Researcher: The target is a lysozyme from Bacteroidales, with this sequence: MFSYLGRDSLLAAVLSYNVGPYRLKGYGKRPKSRLLKKLESGDRNIYKEYVSFRCYKGKVVPSIERRRKVEFMLLFEE

The starting binder is a nanobody, numbered sequentially along its chain: EVQLVESGGGLVQPGGSLRLSCAASGFTDGSYYESWVRQAPGKGLEWIGRINSDGNITYNPSLQSLVTISRDNSKNTLYLQMNSLRAEDTATYYCARLNIGRYYLGFYWGQGTTVTVSS

This is the structural model for those sequences.
């Protein structure tokens, strides 16, 4: 699904696995995420956008936010 | 049962060295990424470095001269060698692991091991 993103393919796939592809790609009236737009344009400043996927049932969850941070540290390639 | 267990923390004097271990058990086939991170009291998470199942290692550039990451695959154990320790290296050190299987994506981290650098 995200193989066209090259070095960012795994990072995008892991996030999609955790939050569902529609939150990244959009669907119907849901627009494409800011994260995916930045990845496709080659913008390397994506930490804030990646970590922003930190909510459960509409509420910010600190443990999810910590997980996004550690996932980014595991997966991001400059 | 899947576990990551950090060990090797303790009290060390400034200028000293310490090797931390992260023993992984219960993991099955597949690719993985492992990382060391730390959190000083009252501070956020700081990434130290990462190794993947192919043996490729990447460091936080600000820490690269102070640390060495290695792995003993026969013991399924990740290591962090730290040298020339200073008070600002006082932190809880965690290992984290992402397993990538055909039908499974697993994310794990341990409870941490505490390093205190003090006279």
């Amino acid at each position: 699904m995200f193989s066209y993103l090259g070095r960012d393919s795994l990072l995008a796939a892991v996030l999609s696995y955790n939050v569902g592809p529609y939150r990244l790609k959009g669907y119907g009236k849901r627009p494409k995420s800011r994260l995916l737009k930045k990845l496709e344009s080659g913008d390397r400043n994506i930490y804030k956008e990646y970590v922003s996927f930190r909510c459960y049932k509409g509420k910010v969850v600190p443990s999810i936010e910590r997980r996004r941070k550690v996932e980014f540290m595991l997966l991001f390639e400059e | 049962e899947v576990q990551l267990v950090e060990s090797g923390g303790g009290l060390v004097q400034p200028g000293g060295s310490l090797r931390l271990s992260c023993a992984a058990s219960g993991f099955t086939d597949g690719s993985y990424y492992e990382s060391w991170v730390r959190q000083a009291p009252g501070k956020g998470l700081e990434w130290i470095g990462r190794i993947n199942s192919d043996g490729n290692i990447t460091y936080n550039p600000s820490l690269q001269s102070l640390v060495t990451i290695s792995r003993d695959n026969s013991k399924n154990t990740l290591y962090l060698q730290m040298n020339s320790l200073r008070a600002e290296d006082t932190a809880t050190y965690y290992c984290a692991r992402l397993n990538i299987g055909r039908y499974y994506l697993g994310f794990y981290w341990g409870q941490g091991t505490t390093v205190t650098v003090s006279s």

Modeller: Every structure and effect here is computed and carries no experimental confirmation.

Researcher: Does L98W, in CDR3, make this a better or a worse binder?

Modeller: A far worse one, by prediction. The binder's Leu98 rests against Leu75 in a target helix, and with tryptophan no reliable binding pose emerges. The double ring is probably too bulky for that spot. The starting design remains the running best.

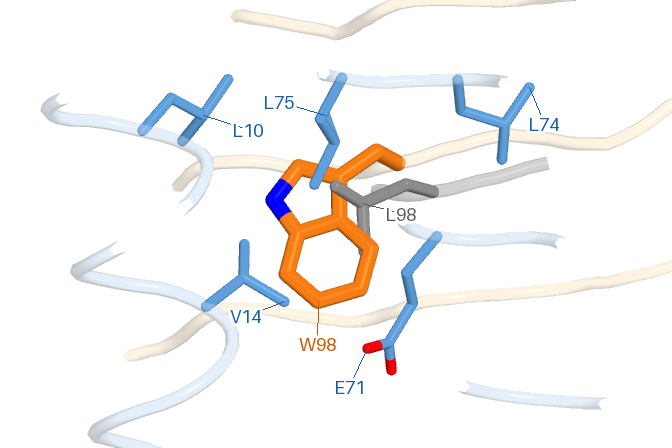
L98W with target Leu10, Val14, Glu71, Leu74 and Leu75, showing the old side chain in gray, the new one in orange and target residues in blue. These views use one predicted model apiece and draw its polar contacts as dashes; the text counts only contacts that most of the models share.

Researcher: What do Y33M in CDR1 and R50F in CDR2 together do to complex formation?

Modeller: It is predicted to be strongly disfavoured. The binder's Tyr33 lies against target Leu10 and Leu75. Its Arg50 touches target Leu74 and hydrogen-bonds to the backbone of Met73, Leu74 and Phe76, bonds that a phenylalanine side chain cannot make. The candidate has no dependable pose, and the blame cannot be divided between its substitutions.

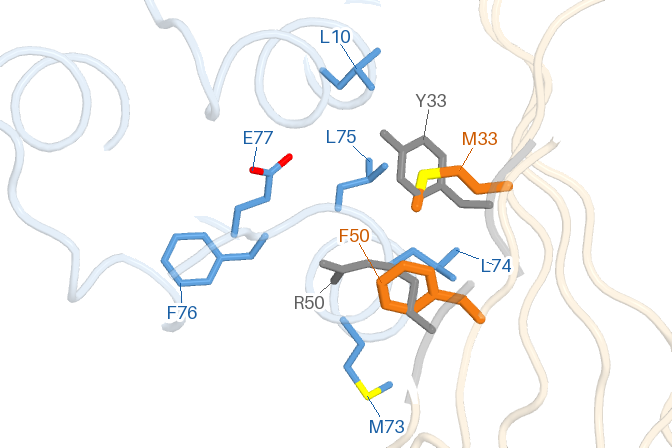
Y33M and R50F with target Leu10 and Met73 through Glu77.

Researcher: How does R50V alter the way the binder recognises the target?

Modeller: Predicted recognition worsens. Valine is short and has no side-chain donor, so it presumably forfeits arginine's bonds to the target backbone, though this candidate's placement is uncertain.

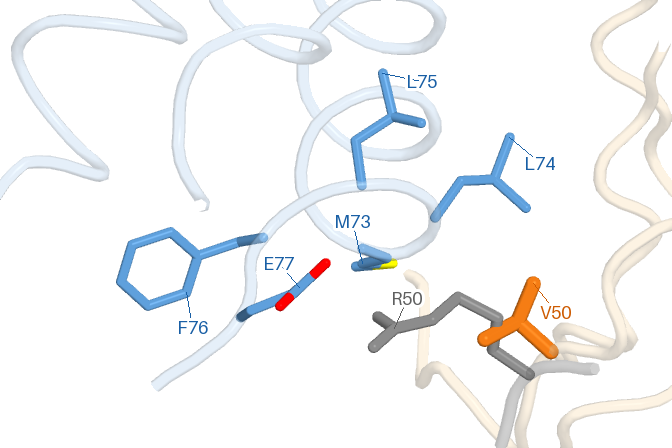
R50V with target Met73 through Glu77.

Researcher: Is the L105M candidate, changed in CDR3, a stronger or a weaker binder than the running best?

Modeller: Neither; it is predicted to bind about equally. Leucine and methionine both sit against target Val14 and Tyr17, and this patch seems to accept either nonpolar chain. The substitution is not kept.

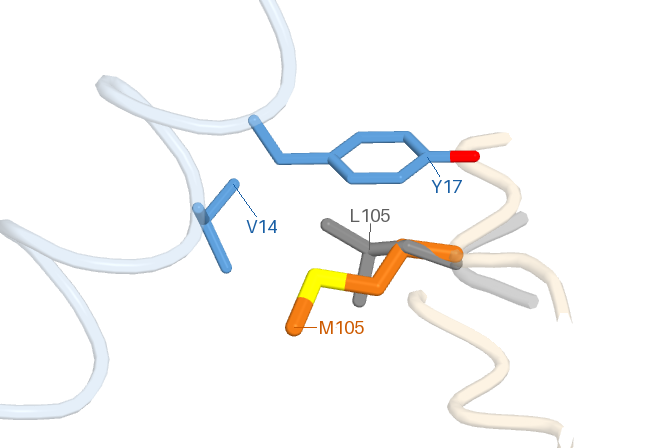
L105M with target Val14 and Tyr17.

Researcher: Briefly: E34V in CDR1, plus R50Q, and binding?

Modeller: The pair is expected to impair it. The binder's Glu34 only grazes target Leu74. Glutamine at 50 can donate hydrogen bonds, but it is shorter than arginine and uncharged, so it may serve the target backbone less well. There is no trustworthy pose, and either substitution could contribute.

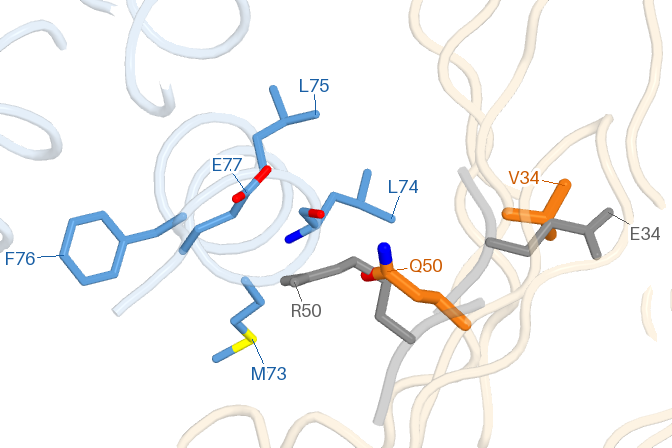
E34V and R50Q with target Met73 through Glu77.

Researcher: Does R50Y give a better or a worse binder?

Modeller: A worse one, as modelled, with no settled pose. Tyrosine's hydroxyl on a rigid ring is probably a poor replacement for a flexible arginine that can span neighbouring backbone carbonyls.

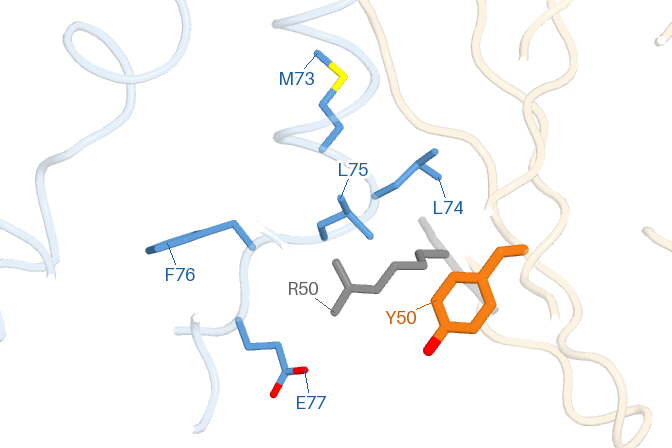
R50Y with target Met73 through Glu77.

Researcher: What is the outcome of D54Y, in CDR2, for complex formation?

Modeller: It is predicted to be essentially unaffected. Neither aspartate nor tyrosine makes lasting contact with the target, which likely explains why so large a chemical change matters so little. The binder keeps Asp54.

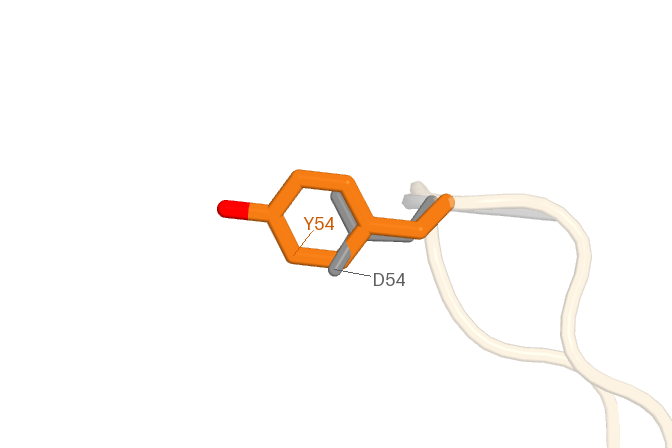
D54Y, with no target residue near enough to draw.

Researcher: How does L98Y alter recognition?

Modeller: Recognition is predicted to worsen. Leucine's contact with target Leu75 gives way to an uncertain pose. As with tryptophan, an aromatic ring seems ill suited to a space that accommodates leucine.

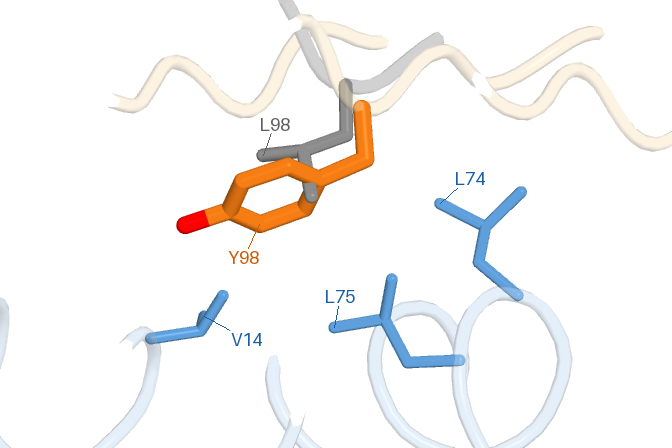
L98Y with target Val14, Leu74 and Leu75.

Researcher: Is R50Y combined with I100L, in CDR3, stronger or weaker than the running best?

Modeller: Much weaker, by prediction. The binder's Ile100 meets target Leu10, and the candidate cannot be placed reliably. R50Y alone is less damaging, which suggests that moving the side-chain branch at 100 adds a cost, at least alongside that tyrosine.

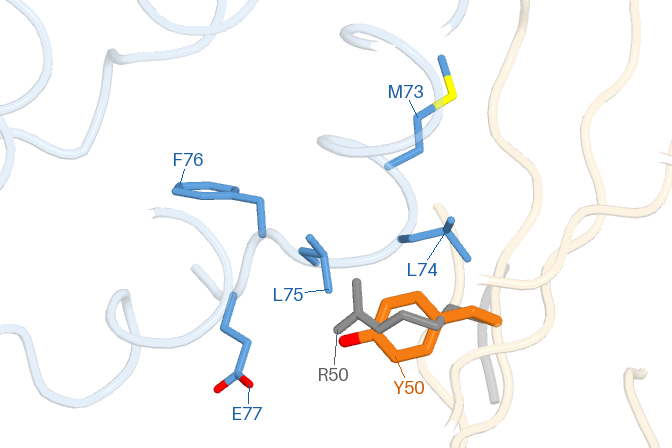
R50Y, with the candidate laid onto the earlier design's pose, beside target Met73 through Glu77.

Researcher: Briefly: R50W and binding?

Modeller: It impairs predicted binding and leaves the pose unresolved. Tryptophan offers ample surface and a ring NH, but these apparently do not make up for arginine's hydrogen bonding to the target backbone.

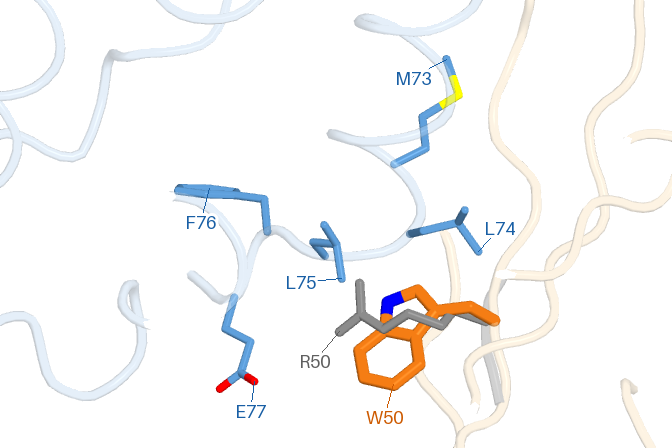
R50W, laid onto the earlier design's pose, beside target Met73 through Glu77.

Researcher: Does L98I turn this into a better or a worse binder?

Modeller: Neither; it stays comparable in the prediction. Isoleucine keeps the contact with target Leu75 and also reaches Val14 and Leu74, so touching more residues need not bring a gain. The starting design is still the running best.

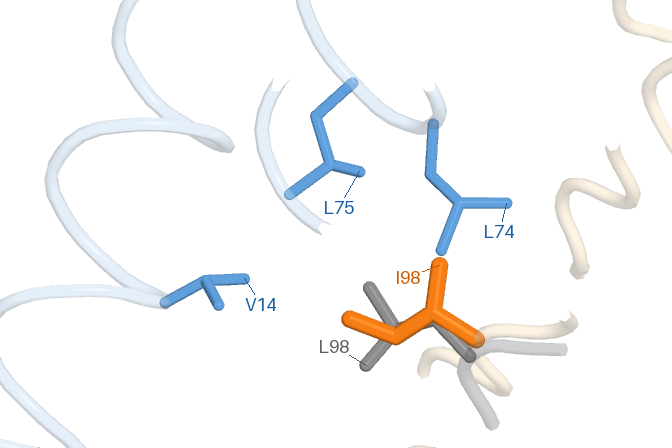
L98I with target Val14, Leu74 and Leu75.

Researcher: What do T58R in CDR2 and L105V do to complex formation?

Modeller: It is predicted to be favoured, and this candidate becomes the running best. The binder's Thr58 has no stable contact, whereas the longer Arg58 hydrogen-bonds to the backbone of target Phe76. Valine at 105 still meets target Val14 and Tyr17. Meanwhile, binder Arg50 loses its bonds to target Met73 and Phe76, and binder Phe107 loses contact with target Leu74. With these mixed changes, neither substitution can be credited alone.

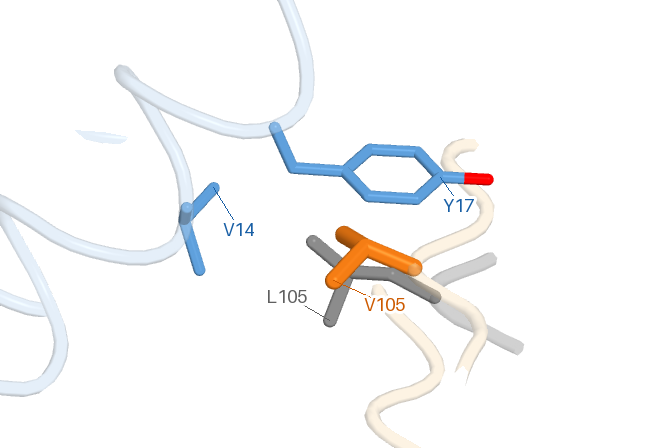
L105V with target Val14 and Tyr17.

Researcher: On that design, how does V105I alter recognition?

Modeller: Predicted recognition improves, and the binder carries Ile105 forward with Arg58. The target partners at 105 are still Val14 and Tyr17. Isoleucine has valine's branching plus an extra carbon, so it may fill the same patch more snugly.

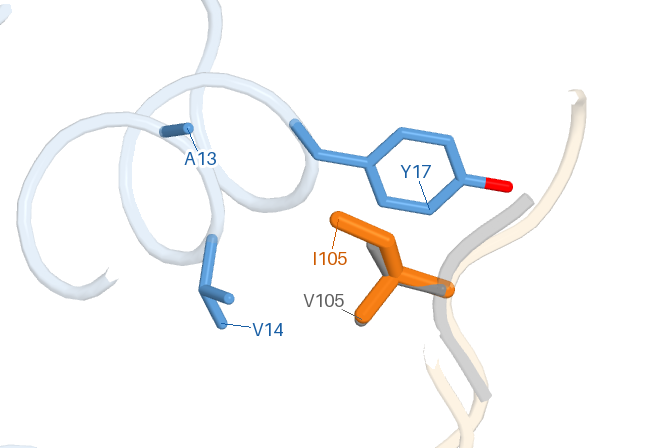
V105I with target Ala13, Val14 and Tyr17.

Researcher: Which describes the L98R candidate, stronger than the running best or weaker?

Modeller: Far weaker, as computed. The binder's Leu98 now nestles against target Leu74 and Leu75, while arginine yields no credible pose. Burying a long, charged side chain among those leucines would plausibly be costly.

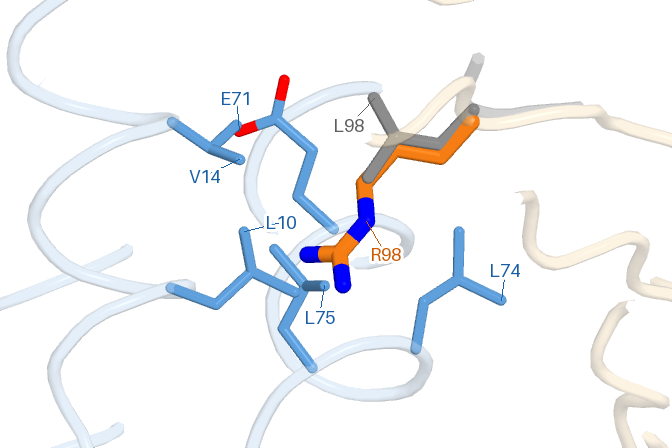
L98R, laid onto the earlier design's pose, beside target Leu10, Val14, Glu71, Leu74 and Leu75.

Researcher: Briefly: S35V, in CDR1, and binding?

Modeller: It is predicted to impair it. In the running best, Ser35 just brushes target Val70 and Leu74. Valine makes fuller contact with Leu74, but binder Leu98 loses its own contact with that residue. The added bulk may crowd out a more useful neighbour.

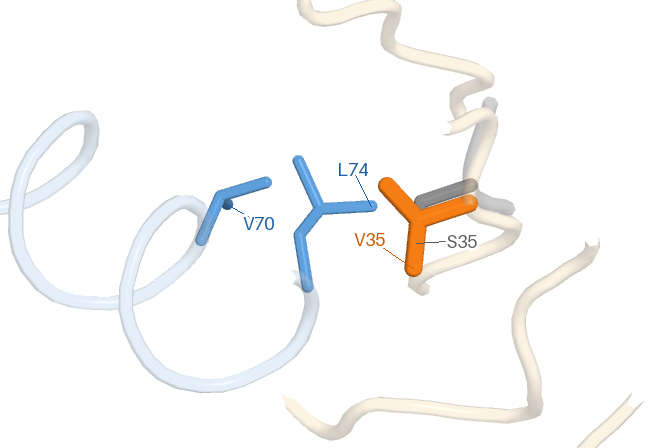
S35V with target Val70 and Leu74.

Researcher: Does Y103N, in CDR3, make a better or a worse binder?

Modeller: Neither; predicted binding is comparable, and the substitution is not kept. Both side chains only skim target Tyr17. The bond from binder Arg58 to target Phe76 also disappears, which suggests that this particular bond is not essential.

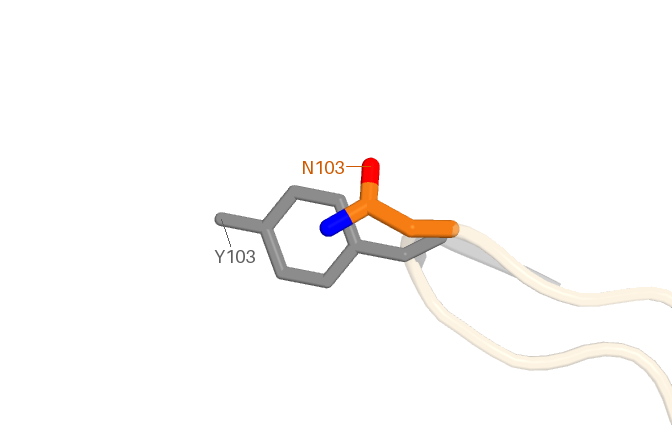
Y103N, with no target residue near enough to draw.

Researcher: What is the outcome of D29S in CDR1, together with I105A, for complex formation?

Modeller: It is predicted to be disfavoured. Binder position 29 has no persistent contact either way. Alanine at 105 keeps target Val14 but no longer reaches Tyr17. Binder Phe107 also loses target Glu71, and binder Trp109 loses target Arg66. Shortening residue 105 is the likelier cause, though it is not tested alone.

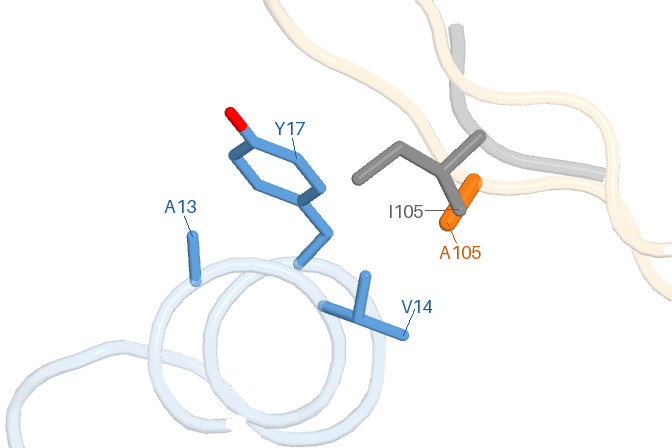
I105A with target Ala13, Val14 and Tyr17.

Researcher: How does R50M alter recognition?

Modeller: Recognition is predicted to improve, making this the running best. By this stage the binder's Arg50 only leans on target Leu74, without its earlier hydrogen bonds, and methionine preserves that contact. Binder Arg58 switches from the backbone of target Phe76 to that of Met73 and Leu74, and the backbone of binder Ile105 gains a hydrogen bond to target Tyr17.

Researcher: Why would that differ from the other replacements at 50?

Modeller: Those candidates all have threonine at 58. Arginine there can apparently take over the backbone bonding, freeing position 50 for a flexible nonpolar chain. That is an inference, since methionine is not tried with threonine at 58, nor the others with arginine.

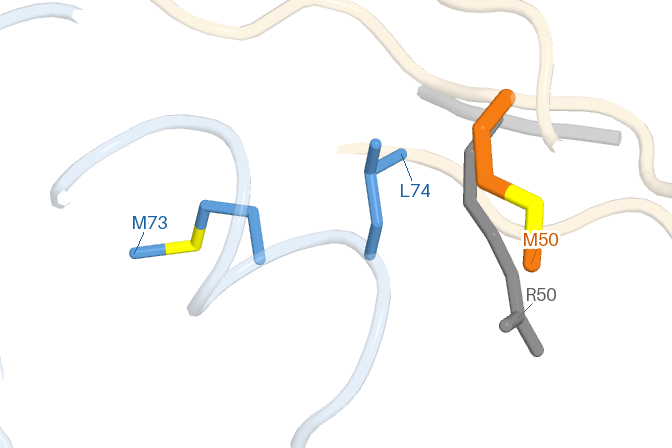
R50M with target Met73 and Leu74.

Researcher: Is the candidate with Y33M alone stronger or weaker than the running best?

Modeller: Weaker, by prediction, so it is not kept. The binder's Tyr33 spans target Leu10, Leu74 and Leu75, while methionine retains only Leu74 and Leu75. The broad ring seems better able to bridge these leucines.

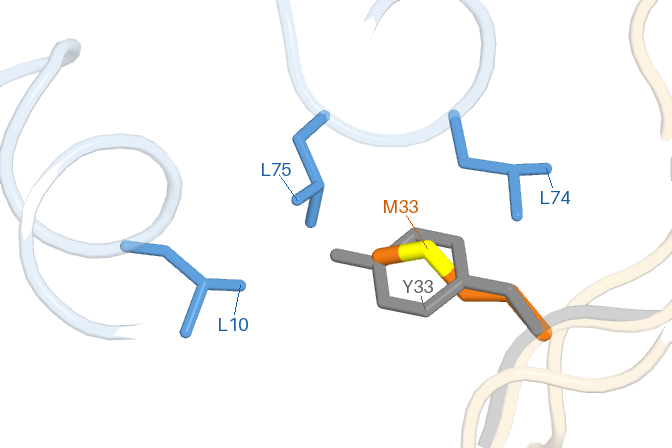
Y33M with target Leu10, Leu74 and Leu75.

Researcher: Which design is best overall?

Modeller: The one carrying R50M, T58R and L105I relative to the start. It has a confidently modelled interface and is predicted to bind far better than the starting design. Its sequence is: EVQLVESGGGLVQPGGSLRLSCAASGFTDGSYYESWVRQAPGKGLEWIGMINSDGNIRYNPSLQSLVTISRDNSKNTLYLQMNSLRAEDTATYYCARLNIGRYYIGFYWGQGTTVTVSS

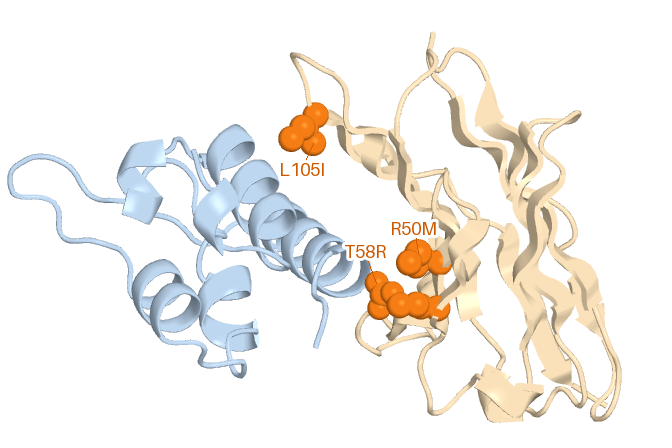
The whole final complex, with the target in pale blue, the binder in pale orange and the side chains that differ from the start as orange spheres.

Researcher: What does this target want from a binder?

Modeller: The predictions favour well-fitted nonpolar side chains against its helices. Around target Leu10, Leu74 and Leu75, that means the binder's aromatic Tyr33, leucine or isoleucine at 98, and Ile100. Against target Val14 and Tyr17, they favour a medium-sized hydrophobic residue at binder position 105, where isoleucine outdoes valine. The binder's Phe107 covers target Arg67, Val70 and Glu71, while its framework residues Leu45, Trp47 and Trp109 between them cover target Arg66, Val70 and Met73, although no substitution tests these binder positions.

They also favour an arginine that reaches the target backbone around Met73 and Leu74, from binder position 50 or 58. The best combination seen is arginine at 58 with methionine at 50.

The binder changes to avoid are aromatic rings or arginine at 98, valine at 35, methionine at 33, probably a very short side chain at 105, and removing Arg50 when no other arginine is placed to bond with that stretch of target backbone.